The binder, a nanobody, covers a surface of helices and adjoining loops on an HTH arsR-type domain-containing protein from Thioclava pacifica. A small nonpolar patch lies there among arginines and acidic side chains, next to a stretch of exposed backbone. All structures and effects described here come from computational prediction rather than measurement, and real binding may differ.

Target sequence: MRILEAQEPKWRRMLLSVLSALAEPTRLEAMRLLRDGNEHCVCELMERIGATQSRMSRHMRVLKDAGLVIDRRDRQWVRYRLNPTMPAEIALVLEAIVRVGSANDRSAA

Starting binder sequence: QVQLQESGGGLVQPGGSLRLSCAASGSISSSNLMGWYRQTPGNQRELVATIFSNGITDYADSLKGRFTISRENAENTVYLQMNSLKPEDTAIYYCKYNDYSSGSPVKYYWGQGTQVTVSS

In silico complex, binder last:
């Protein structure tokens, strides 16, 4: 039992949930692919990341539960996109995080 | 509310250059991200480049070195310098503004788009 769980502010629980969701290579790469704001089929994420459908679905559920993505059912596939209404502070942190792992070295003149 | 005005698009020969501008006006936040996306008919918008209010940039991997984003914070304007243009760069280019004002959900604003056509 966590010592502060009953007294923990909502913002701390939300932040820790987000940080825990991002502390995994597959989920980080998924967020990088979703940073364009478009809907992406889980099939595309599977192909580009190299994960099975069951593993990808589990990862995307973790991201969804943390409020980072939303989904839409499209026949036999699920489509994901960034949560367009996530709290601004979380969205800002996410933007910074995905940049460290992707294109930060392109900022040199 | 934020309004975006793009300019600088047009017709250019392969190998040529264009410089796109996007001026943001209205309720400008201190924490914002501005950027450029492009879209061809029948396809989703493709990320081109983004730049934070503090100057940190990000580029789509596929555009390796031909495009440069910059910004002038005093006028809330971002620029996309496009060099060595190819026919496949033909698209409508959209400016996007992300508002990260504290205590609110993130808000996204889009420009109307400016056409870039690379053709002989």
């Amino acid at each position: 039992m966590r010592i502060l769980e009953a007294q923990e502010p909502k913002w701390r629980r939300m932040l820790l949930s987000v940080l825990s969701a991002l502390a995994e290579p597959t989920r980080l790469e998924a967020m990088r692919l979703l940073r364009d704001g478009n809907e992406h089929c889980v099939c595309e994420l599977m192909e580009r990341i190299g994960a099975t459908q069951s593993r990808m679905s589990r990862h995307m559920r973790v991201l969804k539960d943390a409020g980072l993505v939303i989904d839409r059912r499209d026949r036999q596939w699920v489509r994901y996109r960034l949560n367009p209404t996530m709290p601004a502070e979380i969205a800002l942190v996410l933007e910074a995080i995905v940049r460290v792992g992707s294109a930060n070295d392109r900022s040199a003149a | 509310q934020v309004q975006l005005q793009e300019s600088g698009g047009g017709l250019v020969q392969p190998g040529g250059s264009l410089r796109l501008s996007c001026a943001a006006s209205g309720s400008i936040s201190s924490s914002n991200l501005m950027g450029w996306y492009r879209q061809t008919p029948g396809n989703q918008r493709e990320l081109v480049a983004t730049i934070f209010s503090n100057g940190i940039t990000d580029y789509a991997d596929s555009l390796k070195g031909r495009f440069t984003i910059s910004r002038e914070n005093a006028e809330n304007t971002v620029y996309l310098q496009m060099n060595s243009l190819k026919p496949e760069d033909t698209a409508i280019y959209y400016c996007k503004y992300n508002d990260y004002s504290s205590g609110s959900p993130v808000k996204y604003y889009w420009g109307q788009g400016t056409q870039v056509t690379v053709s002989s």

Residues are numbered sequentially along each chain, not by an antibody scheme. At the start, the binder's CDR3 follows the target from P84 to E95, its CDR2 gathers around target R99, and its framework meets target R32 to E39. Each step makes one or more substitutions in the parent sequence, the best design up to that point.

Step 1 is Y100W, in CDR3, where the tyrosine rests against target A88, A91, L92 and E95. For the Y100W variant, the interface is predicted to bind far worse. No reliable binding arrangement emerges, so the new contacts are unknown. The larger indole may not fit this closely held stretch of helix. Y100 stays.

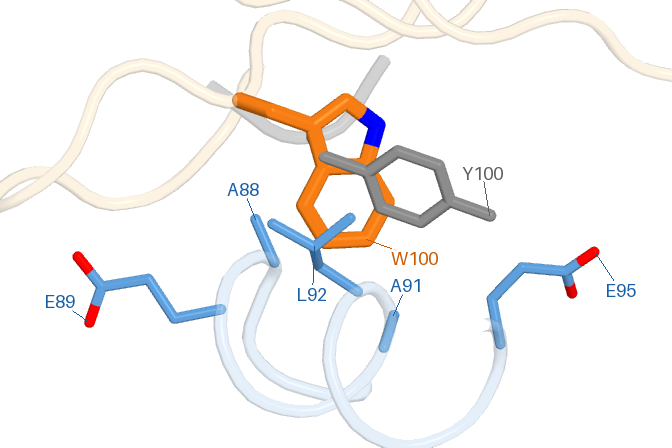
Y100W is shown with target A88, E89, A91, L92 and E95, with the old side chain gray, the new one orange and the target residues blue. Here and below, any dashes link polar atoms that lie close in one sampled model; the description keeps to bonds found in a majority of the models.

Step 2 is Y59N, at a CDR2 tyrosine that only grazes target R35. If we introduce Y59N, we can expect roughly steady binding. The asparagine lies against target N104, apparently trading one marginal contact for another, and the parent sequence is kept.

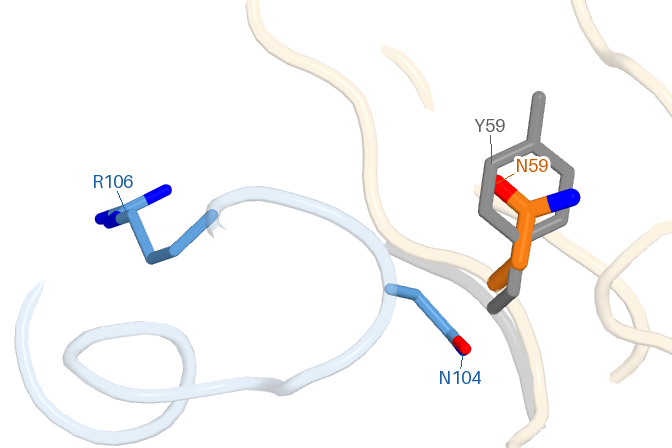
Y59N is shown beside target N104 and R106.

Step 3 is I51R/Y100F/S102W. Binder I51, in CDR2, brushes target R99; in CDR3, Y100 covers the patch around target A91, and S102 hydrogen-bonds to target E89. With these installed, the design is predicted to prove a far inferior binder, with no dependable placement on the target. Losing the serine's hydrogen bond, adding bulk or putting a charge at a normally inward-facing position could each contribute. Their effects cannot be separated, and none is kept.

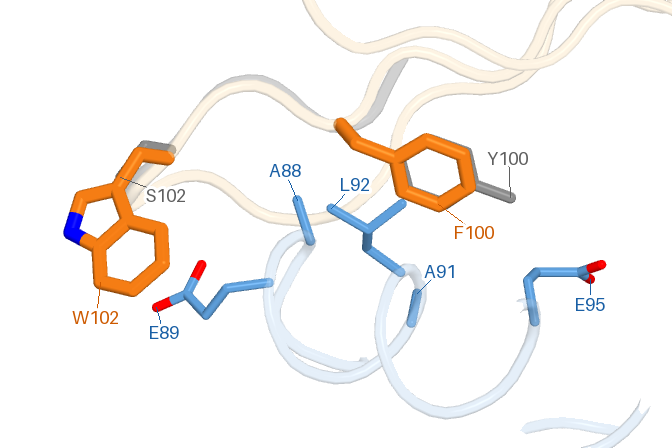
Y100F and S102W are shown with target A88, E89, A91, L92 and E95.

Step 4 is P105L, at a CDR3 proline that touches target T85. Swap in P105L and the design ends up a stronger binder in the prediction. Leucine keeps the contact with target T85 and also reaches P87. The gain may come from covering more of this loop, or from freeing the binder's backbone from the proline ring. P105L enters the parent sequence.

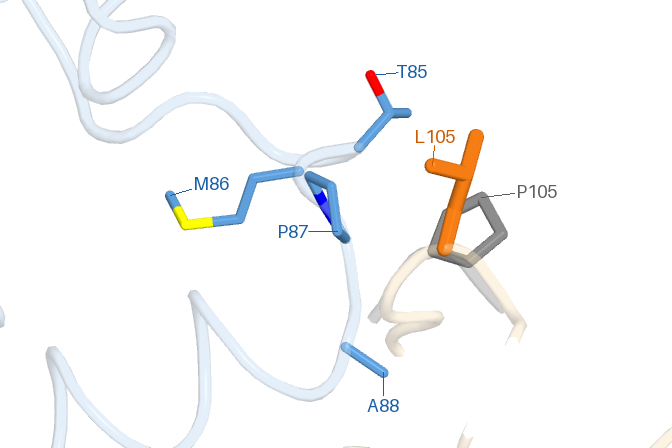
P105L is shown against target T85, M86, P87 and A88.

Step 5 is T50Y/D58E/S104F. In CDR2, T50 hydrogen-bonds to target R99 and D58 forms a salt bridge with target R35, while S104 in CDR3 pairs its backbone with that of target A88. In this variant, the modelled bond with the target is far weaker than in the parent sequence. The complex is too uncertain to read. Longer side chains might spoil the spacing of the polar contacts to the arginines, but no single substitution can be blamed. All are dropped.

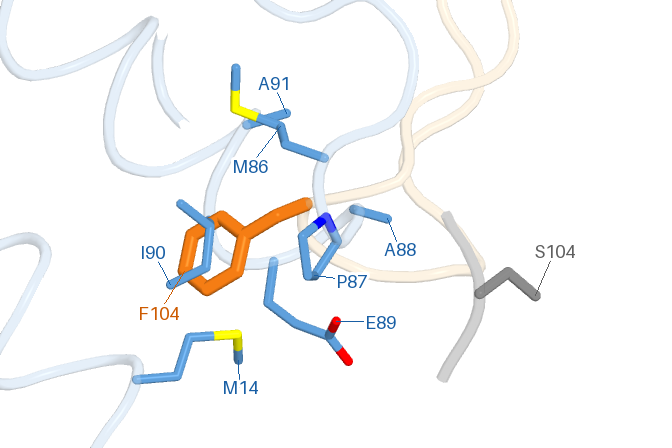
S104F is laid onto the earlier design's pose, near target M14 and M86 through A91.

Step 6 is I56N, at a CDR2 isoleucine that scarcely reaches target R99. For the I56N variant, the interface is predicted to bind better. The asparagine hydrogen-bonds to target R99 through both side chain and backbone, and binder Y59 now leans on target R106. An amide oxygen can accept a hydrogen bond from arginine where a hydrocarbon cannot, which probably explains the gain. I56N is carried forward.

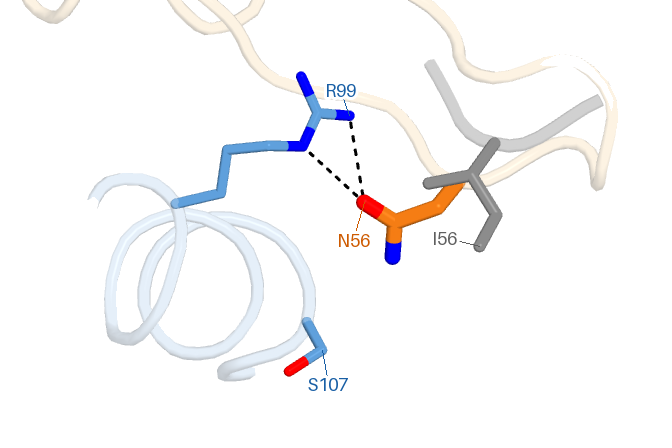
I56N is shown with target R99 and S107.

Step 7 is T57E/D58G/L105M. Binder T57 skims target R99 and R106; binder D58 pairs with target R35, touches R99 and hydrogen-bonds to the target's S102; binder L105 lies on target T85 and P87. If we introduce this set, we can expect much looser binding. The binder finds no well-defined position. Removing the D58 carboxylate is a plausible cause, though it is not tested alone. The parent sequence stands.

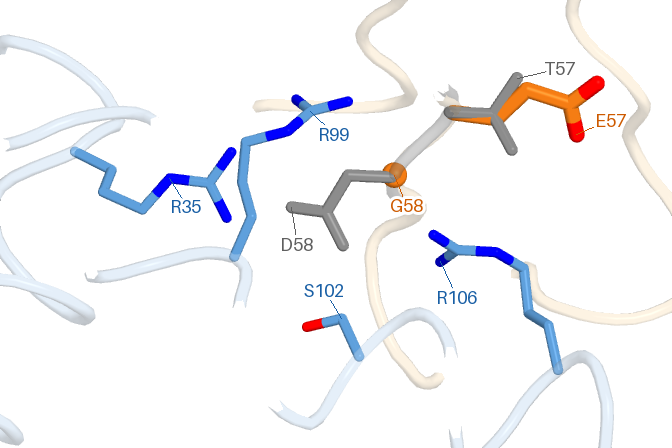
D58G and T57E are laid onto the earlier design's pose, with target R35, R99, S102 and R106.

Step 8 is V106F, in CDR3. The valine nestles among target T85, M86 and A91 and shares a backbone hydrogen bond with M86. With V106F installed, the design is predicted to prove a far inferior binder, and its contacts cannot be assigned with confidence. Where the backbones run so close, a phenyl ring probably has no room and pushes them apart. V106 stays.

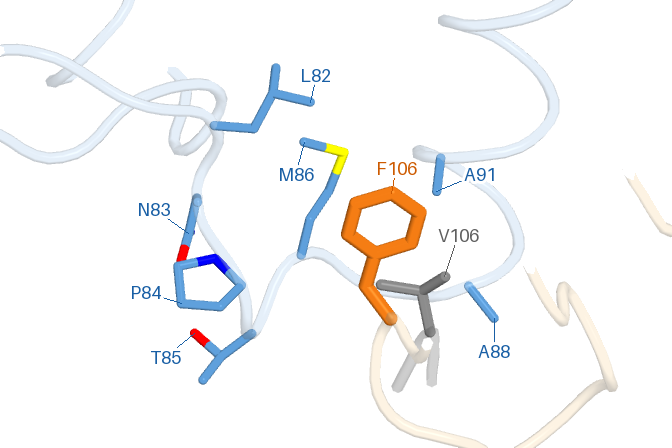
V106F is shown with target L82 through M86, A88 and A91.

Step 9 is L33D/F52E/L105S. L33 in CDR1 touches target E95, F52 in CDR2 spans target L92, E95 and R99, and L105 in CDR3 meets target T85 and P87. Swap these in and the design ends up a much weaker binder by prediction, with no settled geometry. A likely contributor is the exchange of nonpolar side chains for negative charges beside target E95, although the substitutions are confounded. None is retained.

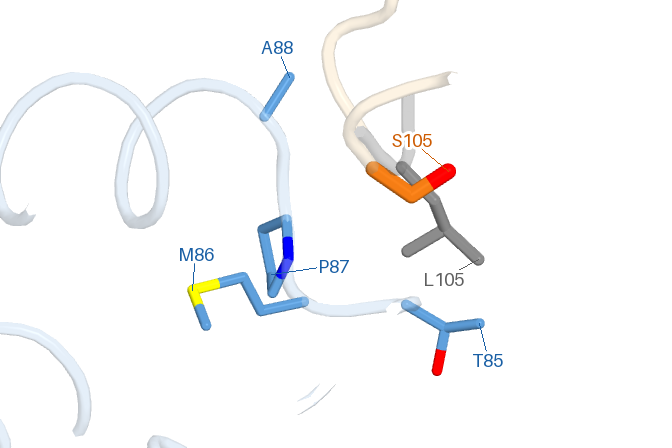
L105S is laid onto the earlier design's pose, beside target T85, M86, P87 and A88.

Step 10 is L33H, at the CDR1 leucine that lies against target E95. In the L33H variant, the computed bond with the target is far weaker than in the parent sequence. There is no trustworthy complex to explain why. Perhaps the flat, polar imidazole cannot match leucine's fit against the glutamate side chain. L33 stays.

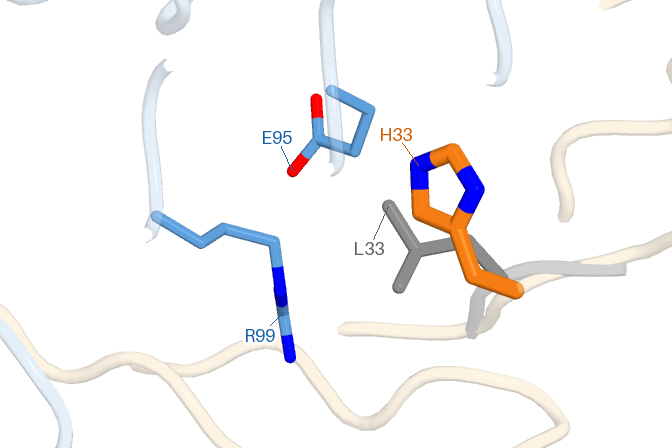
L33H is laid onto the earlier design's pose, with target E95 and R99.

Step 11 is Y59V, at the CDR2 tyrosine now resting on target R106. For the Y59V variant, the interface is predicted to bind much as before. Valine makes no lasting target contact and binder D58 stops packing against target R99, while binder D61 gains a salt bridge with target R106. Together with Y59N, this suggests that the ring is dispensable. The parent sequence is unchanged.

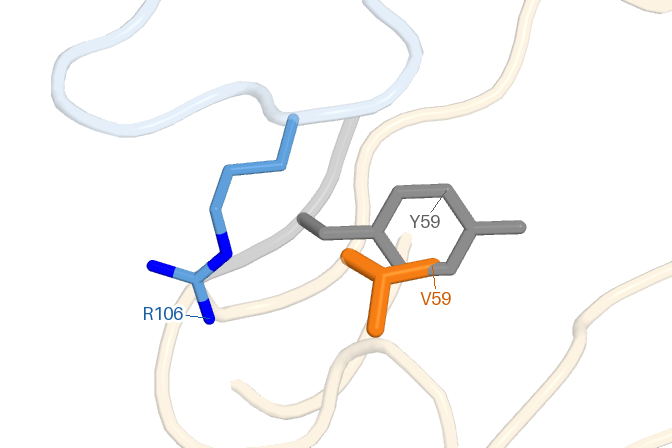
Y59V is shown beside target R106.

Step 12 is F52L/N54G/S102P. Binder F52 lies across target L92, E95 and R99, its CDR2 neighbour N54 has no persistent contact, and binder S102 hydrogen-bonds to target E89. If we introduce this set, we can expect tighter binding. The leucine touches only target R99, the glycine stays out of contact, and the proline rests against target E89. Elsewhere, binder L47 settles on target R35 and D36, the backbone of binder Y59 bonds to target R35, and binder D58 loses its hydrogen bond to target S102.

A smaller residue at binder position 52 may let the nanobody seat differently, and proline may stiffen CDR3, but the credit belongs to the set. All three join the parent sequence.

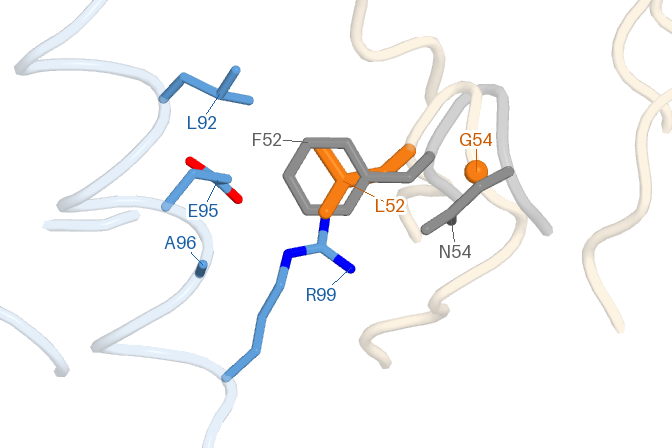
F52L and N54G are shown with target L92, E95, A96 and R99.

Step 13 is L52E/D58E/V106Y. Binder L52 touches target R99; binder D58 sits against target R35 and R99, salt-bridged to the former and close to the like charge of E95; binder V106 meets target M86 and A91. With these installed, the design is predicted to prove a far inferior binder, lacking any clear docking position. The ring at position 106 recalls V106F and might be enough, though the glutamates could also be repelled by target E95. The set is discarded.

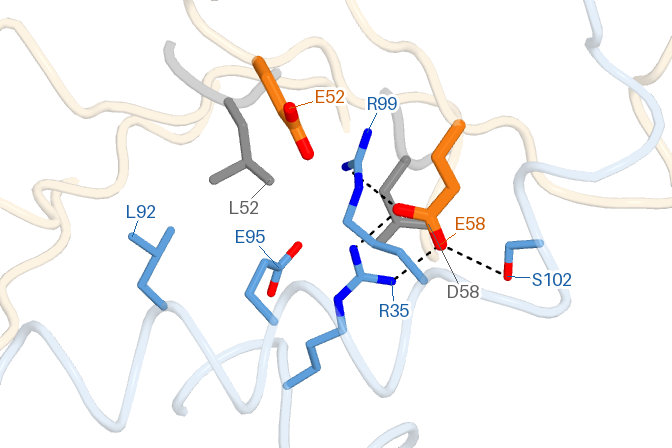
D58E and L52E are shown with target R35, L92, E95, R99 and S102.

Step 14 is Y108E, at a CDR3 tyrosine that rests on target P84. Swap in Y108E and the design ends up a weaker binder in the model. The glutamate holds no stable contact. Binder Y100 gains packing and a hydrogen bond with target E95, but binder N56 loses a hydrogen bond to target R99, binder D61 its salt bridge to target R32, and binder V106 its contact with target A91. Aromatic rings sit well on proline, and this one probably steadies the edge of the interface. Y108 stays.

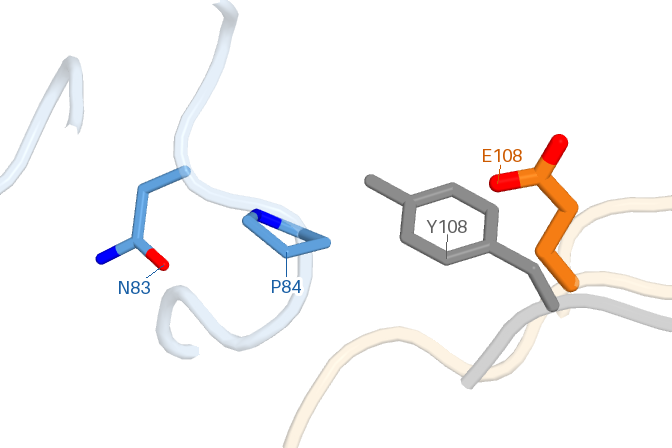
Y108E is shown with target N83 and P84.

Step 15 is Y108F, which removes the hydroxyl from the same ring on target P84. In the Y108F variant, the predicted bond with the target is about as strong as in the parent sequence. Phenylalanine still covers target P84, although binder D61 loses its salt bridge with target R32. The ring therefore seems to matter more than the hydroxyl. The parent sequence keeps tyrosine.

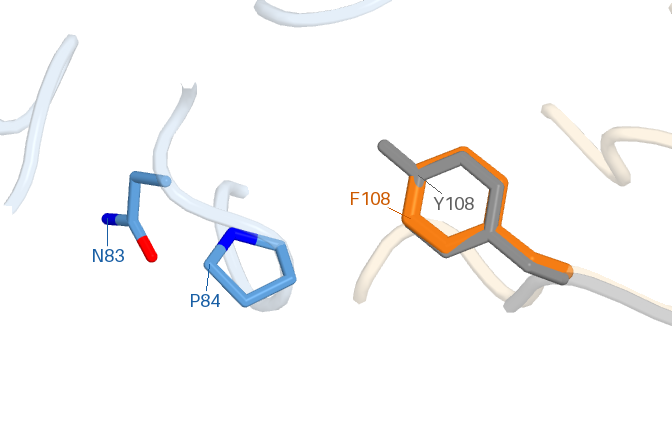
Y108F is shown with target N83 and P84.

Step 16 is S104T, at the CDR3 serine whose backbone bonds to that of target A88. For the S104T variant, the modelled interface binds essentially no differently. The hydrogen bond persists, presumably because it does not involve the side chain. The substitution is not adopted.

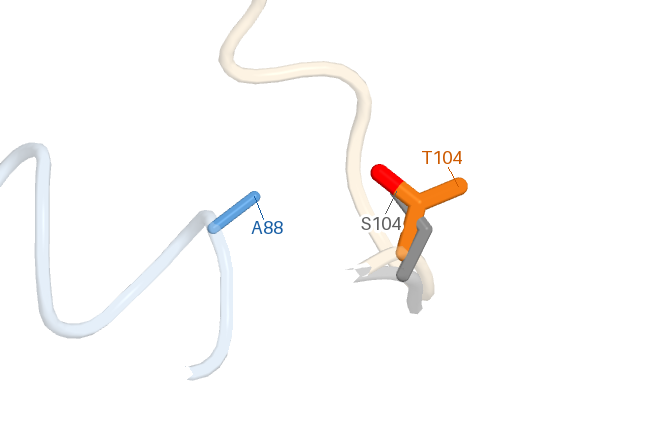
S104T is shown beside target A88.

Step 17 is S104G, which removes the side chain at the same position opposite target A88. If we introduce S104G, we can expect about steady binding. The backbone bond again survives, while binder Y59 and D61 lose their links to target R35 and R32, respectively, at no evident cost. Position 104 appears to work mainly through its backbone, and serine is kept.

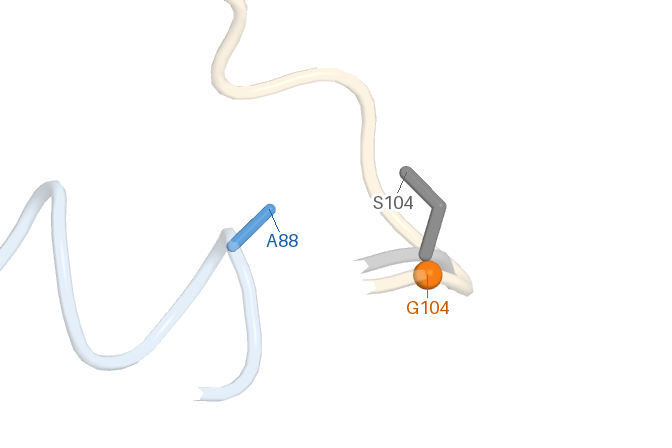
S104G is shown beside target A88.

Step 18 is L33D alone, at the CDR1 leucine touching target E95. With L33D installed, the design is predicted to prove a far inferior binder. The aspartate forms a salt bridge with target R99 but sits close to the negative charge of target E95. Binder L47 also leaves target R35 and D36, and binder N56 loses a hydrogen bond to target R99. Repulsion and lost packing probably outweigh the new ion pair; considered with L33H, this points to a need for a nonpolar side chain. L33 stays.

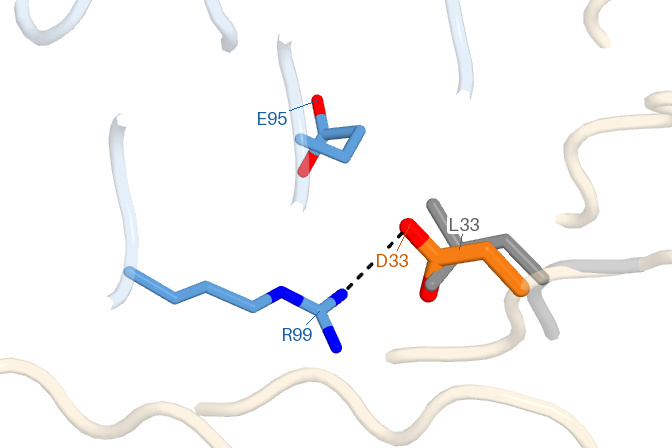
L33D is shown with target E95 and R99.

Step 19 is L105N, at the CDR3 leucine that now touches only target T85. Swap in L105N and the design is expected to end up binding much like the parent sequence. Asparagine contacts target T85 and M86 and hydrogen-bonds to the T85 backbone. Binder D58 regains its bond to target S102 but slips off R99, and binder L47 and Y59 lose contacts with target R35. These changes may cancel, suggesting that the target loop accepts either polar or nonpolar contact. L105 is kept.

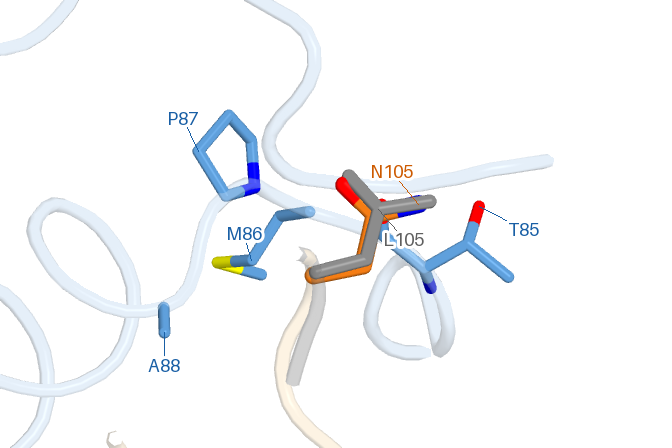
L105N is shown with target T85, M86, P87 and A88.

The best design overall is the parent sequence formed at step 12. It carries F52L/N54G/I56N/S102P/P105L and is predicted to bind far better than the starting design, with a confidently modelled interface.

Final binder sequence: QVQLQESGGGLVQPGGSLRLSCAASGSISSSNLMGWYRQTPGNQRELVATILSGGNTDYADSLKGRFTISRENAENTVYLQMNSLKPEDTAIYYCKYNDYSPGSLVKYYWGQGTQVTVSS

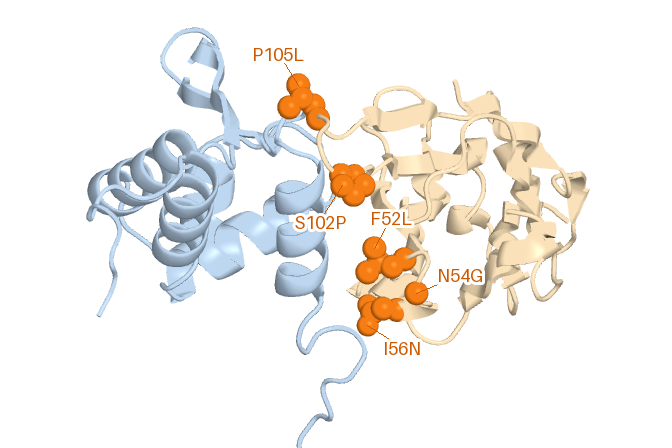
The whole final complex is shown with the target pale blue, the binder pale orange and the side chains that differ from the start as orange spheres.

Against this target, the predictions favor a CDR3 that fits closely along target P84 to L92, with binder positions 104 and 106 bonding backbone to backbone with target A88 and M86. On the binder, that goes with a compact valine at 106, tyrosine at 100 over target A91 and L92, and an aromatic ring at 108 on target P84. Serine, threonine and glycine all serve at 104. At 105, leucine is favored over proline, and asparagine does about as well.

Around target E95 and R99, the predictions favor leucine at binder position 33 and a hydrogen-bonding asparagine at 56. Binder T50 and D58 supply polar partners for target R99 and R35 and seem worth keeping, though neither is changed alone. Likewise, binder L52, G54 and P102 are supported only as a group. The framework's Y37, Q44, R45, L47 and D61 cover target R32 to N38 but remain untested, and the side chain at binder position 59 matters little. The changes to avoid, by these predictions, are a larger ring at 100, an aromatic side chain at 106, histidine or aspartate at 33, and an acid in place of the ring at 108.